The target was deoxynucleoside kinase-like isoform X1 from Paramacrobiotus metropolitanus.

Target sequence: MSPPIVIIEGNIGCGKSNLLQYLKTDSRIQVFEEPIELWTTKDNKNLLELMYKEPQLYSFDFQNLVMESMMTQRQRPESGKVVVFERSIFSARYVFAENLYHNKMLTNQEHEQLNQQFKENVLQHHPVNLIIYMRVDVETLQNRIARRGRKEEASVTKTYIEQLNHLYDNWLLRKHFPAPCPISTVDATMVSGNLYPYVKEKVLRAIL

Starting nanobody, numbered sequentially rather than by an antibody scheme: EVQLVESGGGLVQAGGSLRLSCVASGITSSPDVMAWYRQPPGNERDWVATIWNTRIWYADSVKGRFTVSRDNAKNTLYLQMNSLEPEDTATYYCWDIASEIWGQGTLVTVSS

Computed backbone of the complex, before any changes:
Amino acid sequence: MSPPIVIIEGNIGCGKSNLLQYLKTDSRIQVFEEPIELWTTKDNKNLLELMYKEPQLYSFDFQNLVMESMMTQRQRPESGKVVVFERSIFSARYVFAENLYHNKMLTNQEHEQLNQQFKENVLQHHPVNLIIYMRVDVETLQNRIARRGRKEEASVTKTYIEQLNHLYDNWLLRKHFPAPCPISTVDATMVSGNLYPYVKEKVLRAIL
Amino acid sequence: EVQLVESGGGLVQAGGSLRLSCVASGITSSPDVMAWYRQPPGNERDWVATIWNTRIWYADSVKGRFTVSRDNAKNTLYLQMNSLEPEDTATYYCWDIASEIWGQGTLVTVSS
């Protein structure tokens, strides 16, 4: 029997890492974070850094690595828990790759190849029970990225954050692209003592 | 190439029922990962329901009134619409999530 799956979605800097650490404290929840270590070390390359520095050269390779690594994670969950993933092949397609294409950092052929791979991955993907969209305003996102100190994000601009925020809203609020499951939007602009317990309650309801 | 054809739309009185069909052709697609959308006149497309293998989800506005079902032998997805209201007036589309292909749509008009 496949475990219930919840995906935590949100822009760069929306606070997913702290939320995921909180969720890990509950033994009923298994968490899979984005495999950043793989993206920064595979084949002795930091593809995340290269993609931000030279997106016309590395965006296609990076997006393939993202999608491949996310599907590999999908093969590791064990039964008996609700499984939480940090992002998904859906955000890779509808937000990140879409943004790169609109900014001409992917050729038409590269975009078509990524879309064909996405199609194949969707057909093999386990059903998702819930997407939780952690929505944060752009100014707060930029401050959180600066405090995190990840060197690969040093070149992330306000414009890029705004573009991703627009694409996330188009996907999960305005439904320009379909959601594979119900969506719960959470205002994470202000961190309060109720935010993480509230999100955990939604995650645990997926068991039902 | 996958193609989707919706049918079953028409004019119906408020409180009435209609059953929409979405037939998938091209053989490489299945009604296992699909969605229903609707576009009211002069408005943006609204999500109605999603089917993903054995799971089905509904928009709050139609929950309890609309039911999705499928016939895999006929490659057909159905939308049973009951207790129709004038606000349900729209062109209804099916959407293949994997291939990102829309059908041509079928118009539903609900009169008061």
């Amino acid at each position: 029997m496949s475990p219930p799956i919840v995906i935590i979605e949100g822009n760069i800097g929306c606070g997913k890492s702290n939320l995921l650490q909180y969720l890990k404290t509950d033994s009923r929840i298994q968490v899979f974070e984005e495999p950043i270590e793989l993206w920064t070390t595979k084949d002795n390359k930091n593809l995340l850094e290269l993609m931000y520095k030279e997106p016309q050269l590395y965006s296609f390779d990076f997006q393939n690595l993202v999608m491949e690594s996310m599907m590999t994670q999908r093969q590791r969950p064990e039964s008996g828990k609700v499984v939480v993933f940090e992002r998904s092949i859906f955000s890779a397609r509808y937000v990140f790759a879409e943004n790169l294409y609109h900014n001409k950092m992917l050729t038409n052929q590269e975009h078509e190849q990524l879309n064909q791979q996405f199609k194949e991955n969707v057909l093999q993907h386990h059903p998702v029970n819930l997407i939780i969209y952690m929505r944060v305003d752009v100014e707060t996102l930029q401050n959180r990225i600066a405090r995190r100190g990840r060197k690969e994000e040093a070149s992330v601009t306000k414009t890029y954050i705004e573009q991703l925020n627009h694409l996330y809203d188009n996907w999960l609020l305005r439904k320009h692209f379909p959601a594979p499951c119900p969506i719960s939007t959470v205002d994470a602009t202000m961190v309060s003592g109720n935010l993480y317990p509230y999100v955990k309650e939604k995650v645990l309801r997926a068991i039902l | 190439e996958v193609q989707l054809v919706e049918s079953g739309g028409g004019l119906v009185q408020a409180g009435g029922s209609l059953r929409l069909s979405c037939v998938a052709s091209g053989i490489t697609s299945s009604p296992d990962v699909m969605a229903w959308y609707r576009q009211p006149p002069g408005n943006e497309r609204d999500w109605v329901a999603t089917i993903w293998n054995t799971r089905i989800w509904y928009a709050d506005s139609v929950k309890g009134r609309f039911t999705v079902s499928r016939d895999n032998a006929k490659n057909t997805l159905y939308l049973q619409m009951n207790s129709l209201e004038p606000e349900d007036t729209a062109t209804y589309y099916c959407w293949d999530i994997a291939s990102e292909i829309w059908g041509q749509g079928t118009l539903v008009t609900v009169s008061s």

All structures and binding effects described here came from computation, not from experiment.

Round 1 applied N53R/R55E/W57R/I97D to the binder. In CDR2, Asn53 had no steady contact, Arg55 rested on the target's Pro127, and Trp57 covered its Val128 and Pro182; in CDR3, Ile97 grazed its Tyr94, Phe118 and Val122. The variant was a far poorer predicted binder and could not be placed reliably on the target. Putting charges against largely nonpolar surface was a plausible cause, though no single edit could be blamed. The starting design remained the parent, the running best on which each round was built.

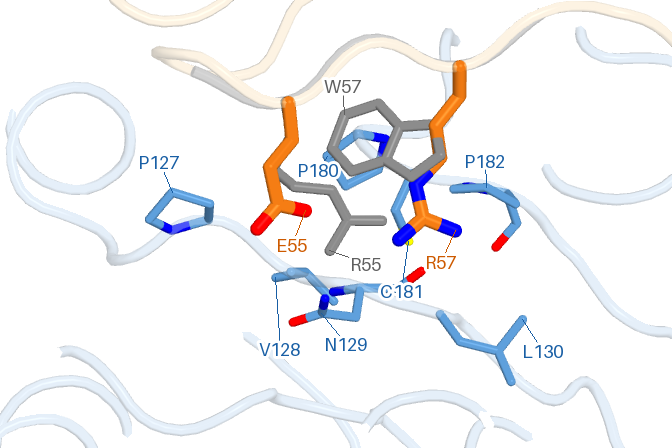
W57R and R55E overlaid on the parent's pose near target Pro127, Val128 and Pro182, with old side chains gray, new ones orange and target residues blue. These views use one predicted model apiece and draw its polar contacts as dashes; the text follows the consensus of the predictions, so the two can differ.

Round 2 tried R55G alone, removing the side chain that lay on target Pro127. The edit was predicted to be neutral and was not kept. Gly55 made no steady contact, and binder Trp52 lost its hydrogen bond to the backbone of target His125, while small contacts appeared elsewhere, including binder Val33 on target Val122. The arginine seemed dispensable.

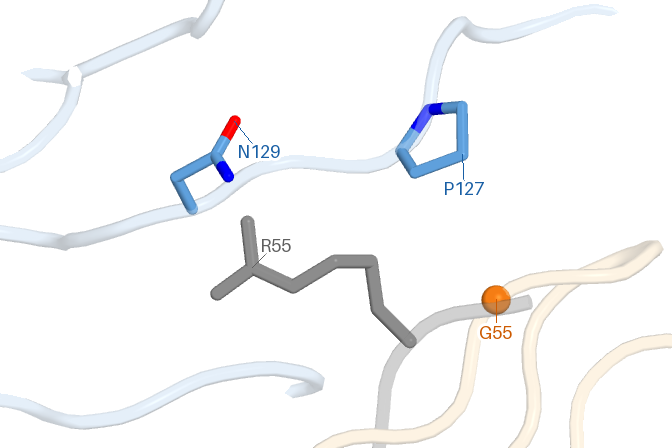
R55G beside target Pro127 and Asn129.

In round 3, S99D changed a CDR3 serine that sat against target Lys119. The predicted effect was positive, and this variant became the parent. Asp99 formed a salt bridge with the lysine, so the gain probably came from giving a nearby positive charge a negative partner.

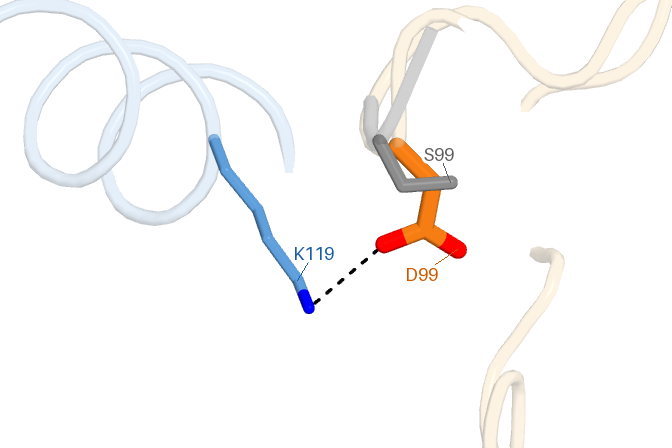
S99D beside target Lys119.

Round 4 combined D32E/V33T/I97S/D99T. In CDR1, Asp32 had no lasting contact and Val33 brushed target Val122; Ile97 now lay on target Pro178 and Pro180, and Asp99 paired with target Lys119. The set was predicted to be strongly deleterious and was discarded. No dependable pose emerged. Removing the new charge pair while making two nonpolar side chains polar may have cost too much at once.

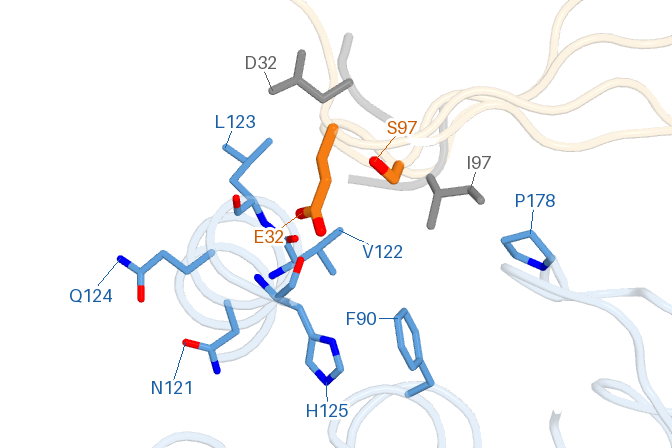
I97S and D32E overlaid on the parent's pose near target Phe90, Val122, Leu123 and Pro178.

Round 5 made the edit E100V, at a CDR3 glutamate that formed a salt bridge with target Arg93 and touched target Phe118. Predicted binding was about unchanged, so the parent stayed. Val100 leaned on target Phe177 instead. Either this nonpolar contact made up for the salt bridge, or the bridge had contributed little.

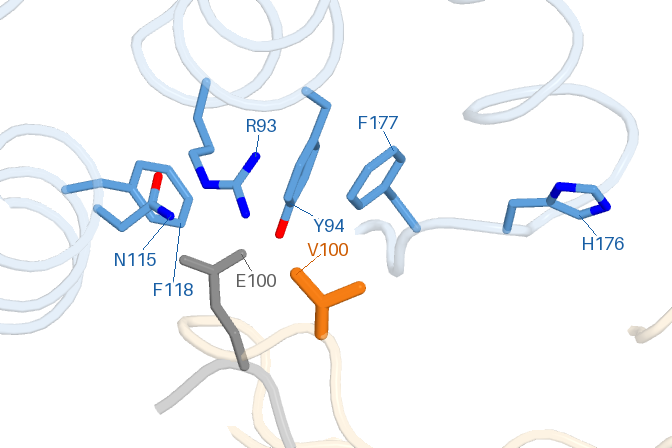
E100V among target Arg93, Phe118 and Phe177.

Round 6 introduced A98P, where the CDR3 alanine touched target Val122 and Leu123. The modelled interface improved, and the edit was carried forward. Pro98 kept both contacts and also reached target Lys119. Its ring likely offered more nonpolar surface to this helix and may have stiffened the binder's loop in a suitable shape.

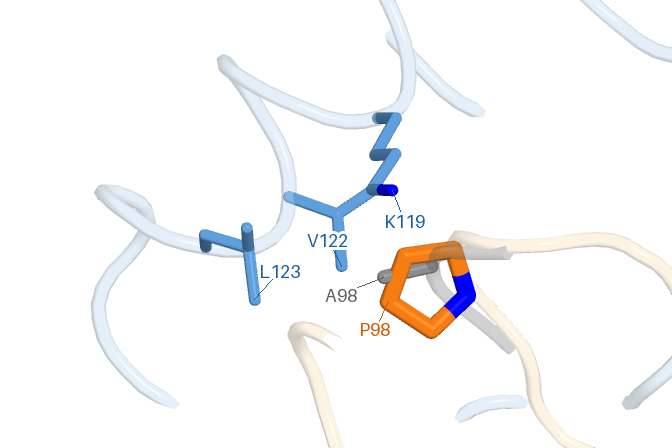
A98P facing target Lys119, Val122 and Leu123.

Round 7 tested T50I/W52F/W95M/E100Q. In CDR2, Thr50 hydrogen-bonded to the backbone of target Ala179 and touched Pro180, while Trp52 spread over target Phe90, Pro180 and the stretch from His125 to Val128. In CDR3, Trp95 lay on target Phe177 and Pro178, and Glu100 paired with target Arg93. The net predicted effect was neutral, and the edits were set aside.

Ile50 gave up the hydrogen bond but touched target Pro180 and Cys181. Phe52 covered target Val122, His125, Pro127 and Pro180, and Met95 held on to Pro178. Gln100 hydrogen-bonded to target Arg93 and met Tyr94, Phe118 and Pro178, while binder Asp46 gained a salt bridge with target Lys175. Gains and losses may have cancelled, with the nonpolar patches still covered by nonpolar side chains.

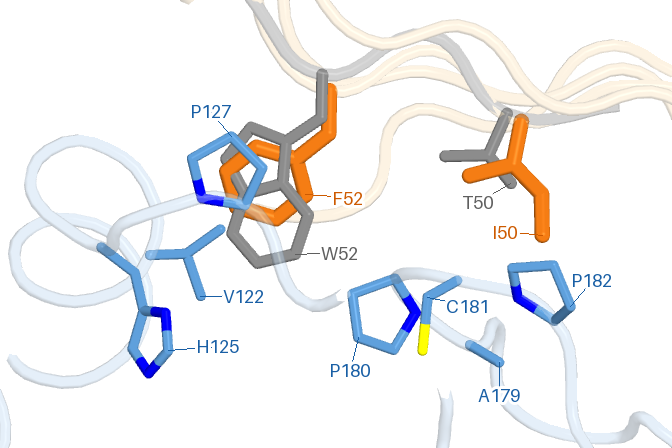
W52F and T50I near target His125, Pro127, Ala179 and Pro180.

In round 8 the edits were S29N/V33D/N53S/D99E. Ser29 of CDR1 hydrogen-bonded to target Lys119, Val33 rested on target Val122, Asn53 grazed target Pro127, and Asp99 held its salt bridge. This variant was expected to be a much weaker binder and was dropped. Glu99 still paired with Lys119 and Ser53 still grazed Pro127, but Asn29 and Asp33 only skimmed target Leu123, and framework Tyr37 left target Lys175. Suspicion therefore fell on CDR1, particularly the charge introduced beside a nonpolar patch, though this was not isolated.

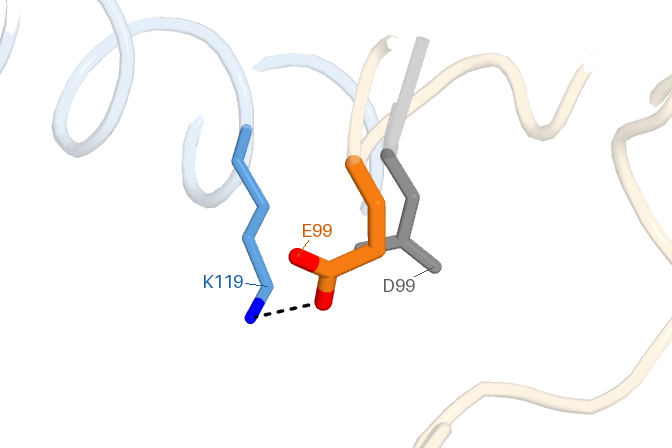
D99E beside target Lys119.

Round 9 tried V33N by itself, replacing the valine that rested on target Val122. The modelled interface deteriorated sharply, and the parent stood. Asn33 made only glancing contact with Val122 and Leu123. Binder Tyr37 lost target Lys175, and binder Trp52 lost target His126 and Val128. In this parent, the polar amide apparently sat less well than valine against the helix.

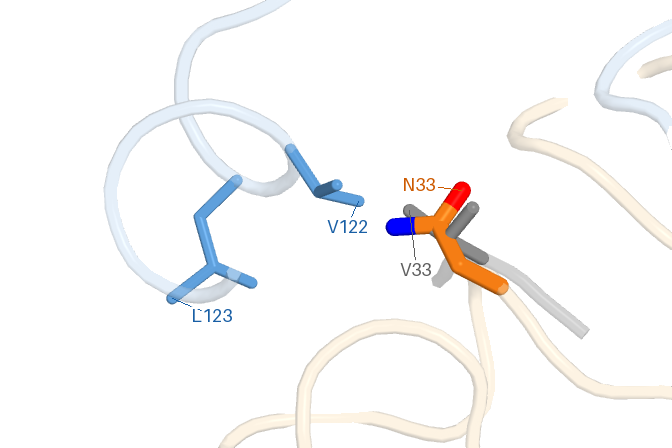
V33N near target Val122 and Leu123.

Round 10 brought R55Q, at an arginine that lay on target Pro127 and now also hydrogen-bonded to target Asn129. The result was a better predicted binder and became the parent. Gln55 kept the proline contact without the hydrogen bond, and binder Trp95 gained target His176. Since glycine had made no difference earlier, shedding the charge while keeping a side chain on Pro127 may have helped, but the contacts did not clearly explain the gain.

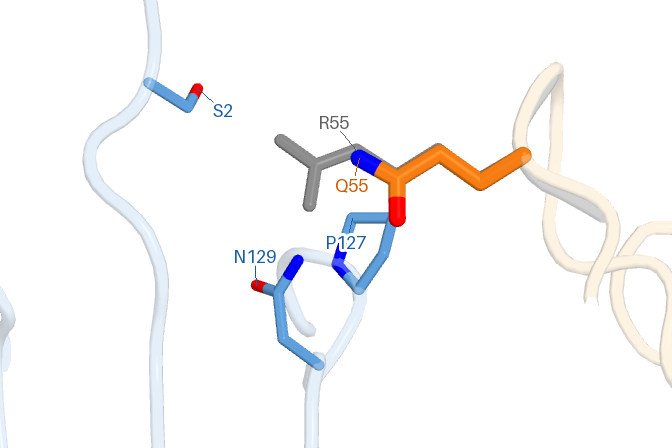
R55Q with target Pro127 and Asn129.

Round 11 joined S29Y/P31L/V33N/N53G. In this parent, Ser29 and Pro31 of CDR1 had no steady contacts, Val33 lightly touched target Val122 and Pro180, and Asn53 grazed target Pro127. The combination was predicted to be beneficial, and all four edits were carried forward.

Tyr29 lay across target Lys119 and Leu123, Asn33 settled on target Val122, and Leu31 and Gly53 made no steady contact. Binder Thr50 and Trp52 regained hydrogen bonds to the backbone of target Ala179 and His125, respectively, although Trp52 lost His126 and Val128. The tyrosine ring was an appealing explanation, but it was never tested alone. V33N had been strongly deleterious in the round 9 prediction, so its effect either depended on its neighbours or was outweighed here.

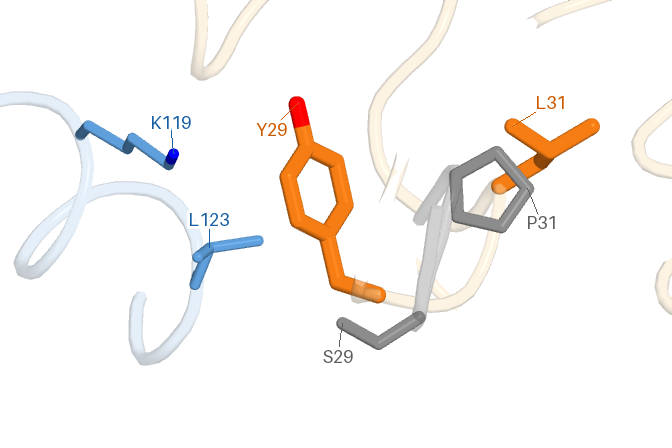
S29Y and P31L near target Lys119 and Leu123.

In round 12, P98K replaced the proline that sat on target Val122 and Leu123. The predicted effect was strongly negative, and proline was retained. No reliable pose was found. A long, charged side chain probably suited this nonpolar spot less than alanine or proline, and it may also have been repelled by target Lys119.

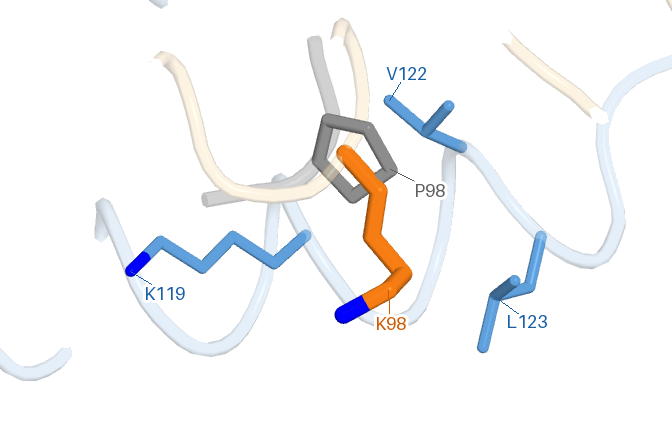
P98K near target Lys119, Val122 and Leu123.

Round 13 made the edit W57S, where the tryptophan spanned target Pro127, Val128, Asn129, Cys181 and Pro182. The variant was expected to be a weaker binder and was not kept. Ser57 reached only Pro182, and a new hydrogen bond from binder Gln55 to the backbone of target Val128 did not make up the difference. The broad ring seemed useful for bridging two target loops.

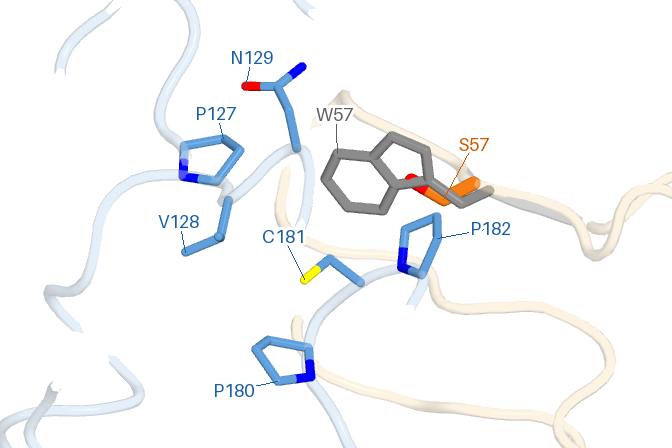
W57S between the target loops carrying Val128 and Pro182.

Round 14 tested N33D/W52Y/W95Y/P98Y. On the target, Asn33 touched Val122, and Trp52 covered Phe90, Val122, His125, Pro127 and Pro180 while bonding to the His125 backbone. Trp95 lay along the target's His176 to Pro178, and Pro98 met its Val122 and Leu123. The variant was a much poorer predicted binder, leaving the parent in place. It had no trustworthy pose to inspect. Bulk at position 98, charge at 33 and the lost tryptophans were all possible causes.

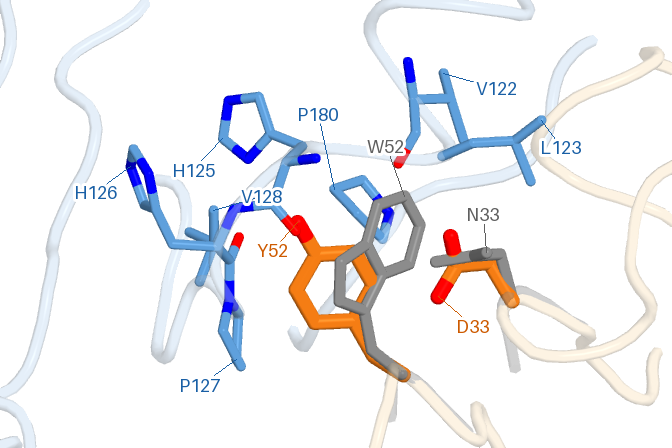
W52Y and N33D overlaid on the parent's pose near target Val122, His125, Pro127 and Pro180.

Round 15 applied Y29W/T50G/I97N/E100Q. Tyr29 lay on target Lys119 and Leu123, Thr50 engaged target Ala179 and Pro180, Ile97 touched target Pro178, and Glu100 met target Arg93 and Phe118. The predicted effect was heavily negative, and the edits were dropped. The variant could not be positioned with confidence. Gln100 had been tolerated in round 7, which pointed tentatively to the other edits, including another polar replacement for Ile97.

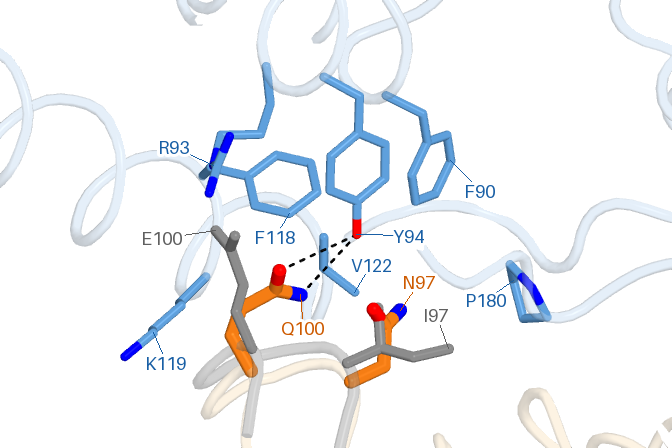
E100Q and I97N near target Phe90, Arg93, Phe118 and Val122.

Round 16 tried I97L, swapping the isoleucine on target Pro178 for its isomer. The modelled interface deteriorated greatly, and isoleucine stayed. Leu97 contacted target Phe90, Val122 and Pro180 instead, and binder Glu100 gained target Tyr94. However, binder Tyr29 lost target Lys119, and framework Arg45 lost its packing and backbone hydrogen bond with target Lys175. The different branching may have shifted the binder enough to loosen these outer contacts, suggesting that shape mattered here as well as nonpolar character.

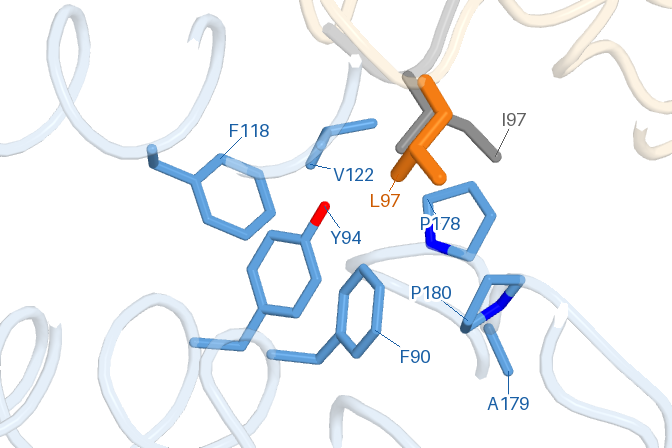
I97L among target Phe90, Val122, Pro178 and Pro180.

The best design was thus the one from round 11, carrying S29Y/P31L/V33N/N53G/R55Q/A98P/S99D. It was a far better predicted binder than the start, with a confidently modelled interface.

Final sequence: EVQLVESGGGLVQAGGSLRLSCVASGITYSLDNMAWYRQPPGNERDWVATIWGTQIWYADSVKGRFTVSRDNAKNTLYLQMNSLEPEDTATYYCWDIPDEIWGQGTLVTVSS

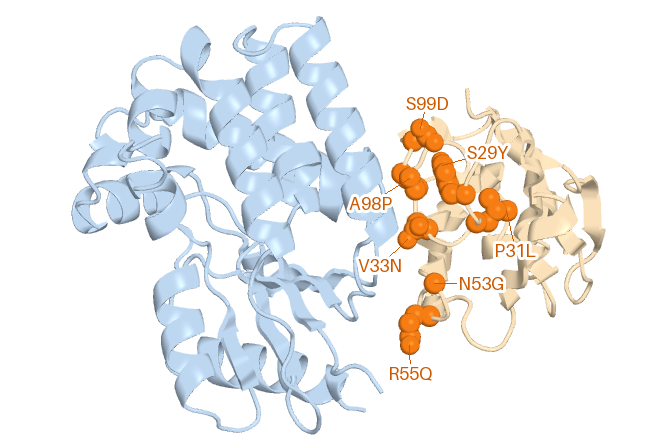
The final complex, with the target pale blue, the binder pale orange and side chains that differ from the start as orange spheres.

Overall, the predictions favored nonpolar coverage of the target's helix around Val122 and Leu123 and of its loops around Pro127 and Pro178 to Pro182. Binder Trp52, Trp57, Trp95 and Ile97 carried much of that coverage, supported by backbone hydrogen bonds from Tyr37, Arg45, Thr50 and Trp52. Single edits supported a large ring at binder position 57, isoleucine at 97, proline at 98, an aspartate at 99 facing target Lys119, and glutamine over arginine at 55. Tyrosine at 29 and the tolerance of smaller nonpolar residues at 52 and 95 had support only in combinations, while the salt bridge from Glu100 to target Arg93 was replaceable.

The predictions disfavored lysine at binder position 98, serine at 57 and even leucine at 97. Every combination with a polar residue at 97 or aspartate at 33 also fared badly, and asparagine at 33 was accepted only alongside other edits.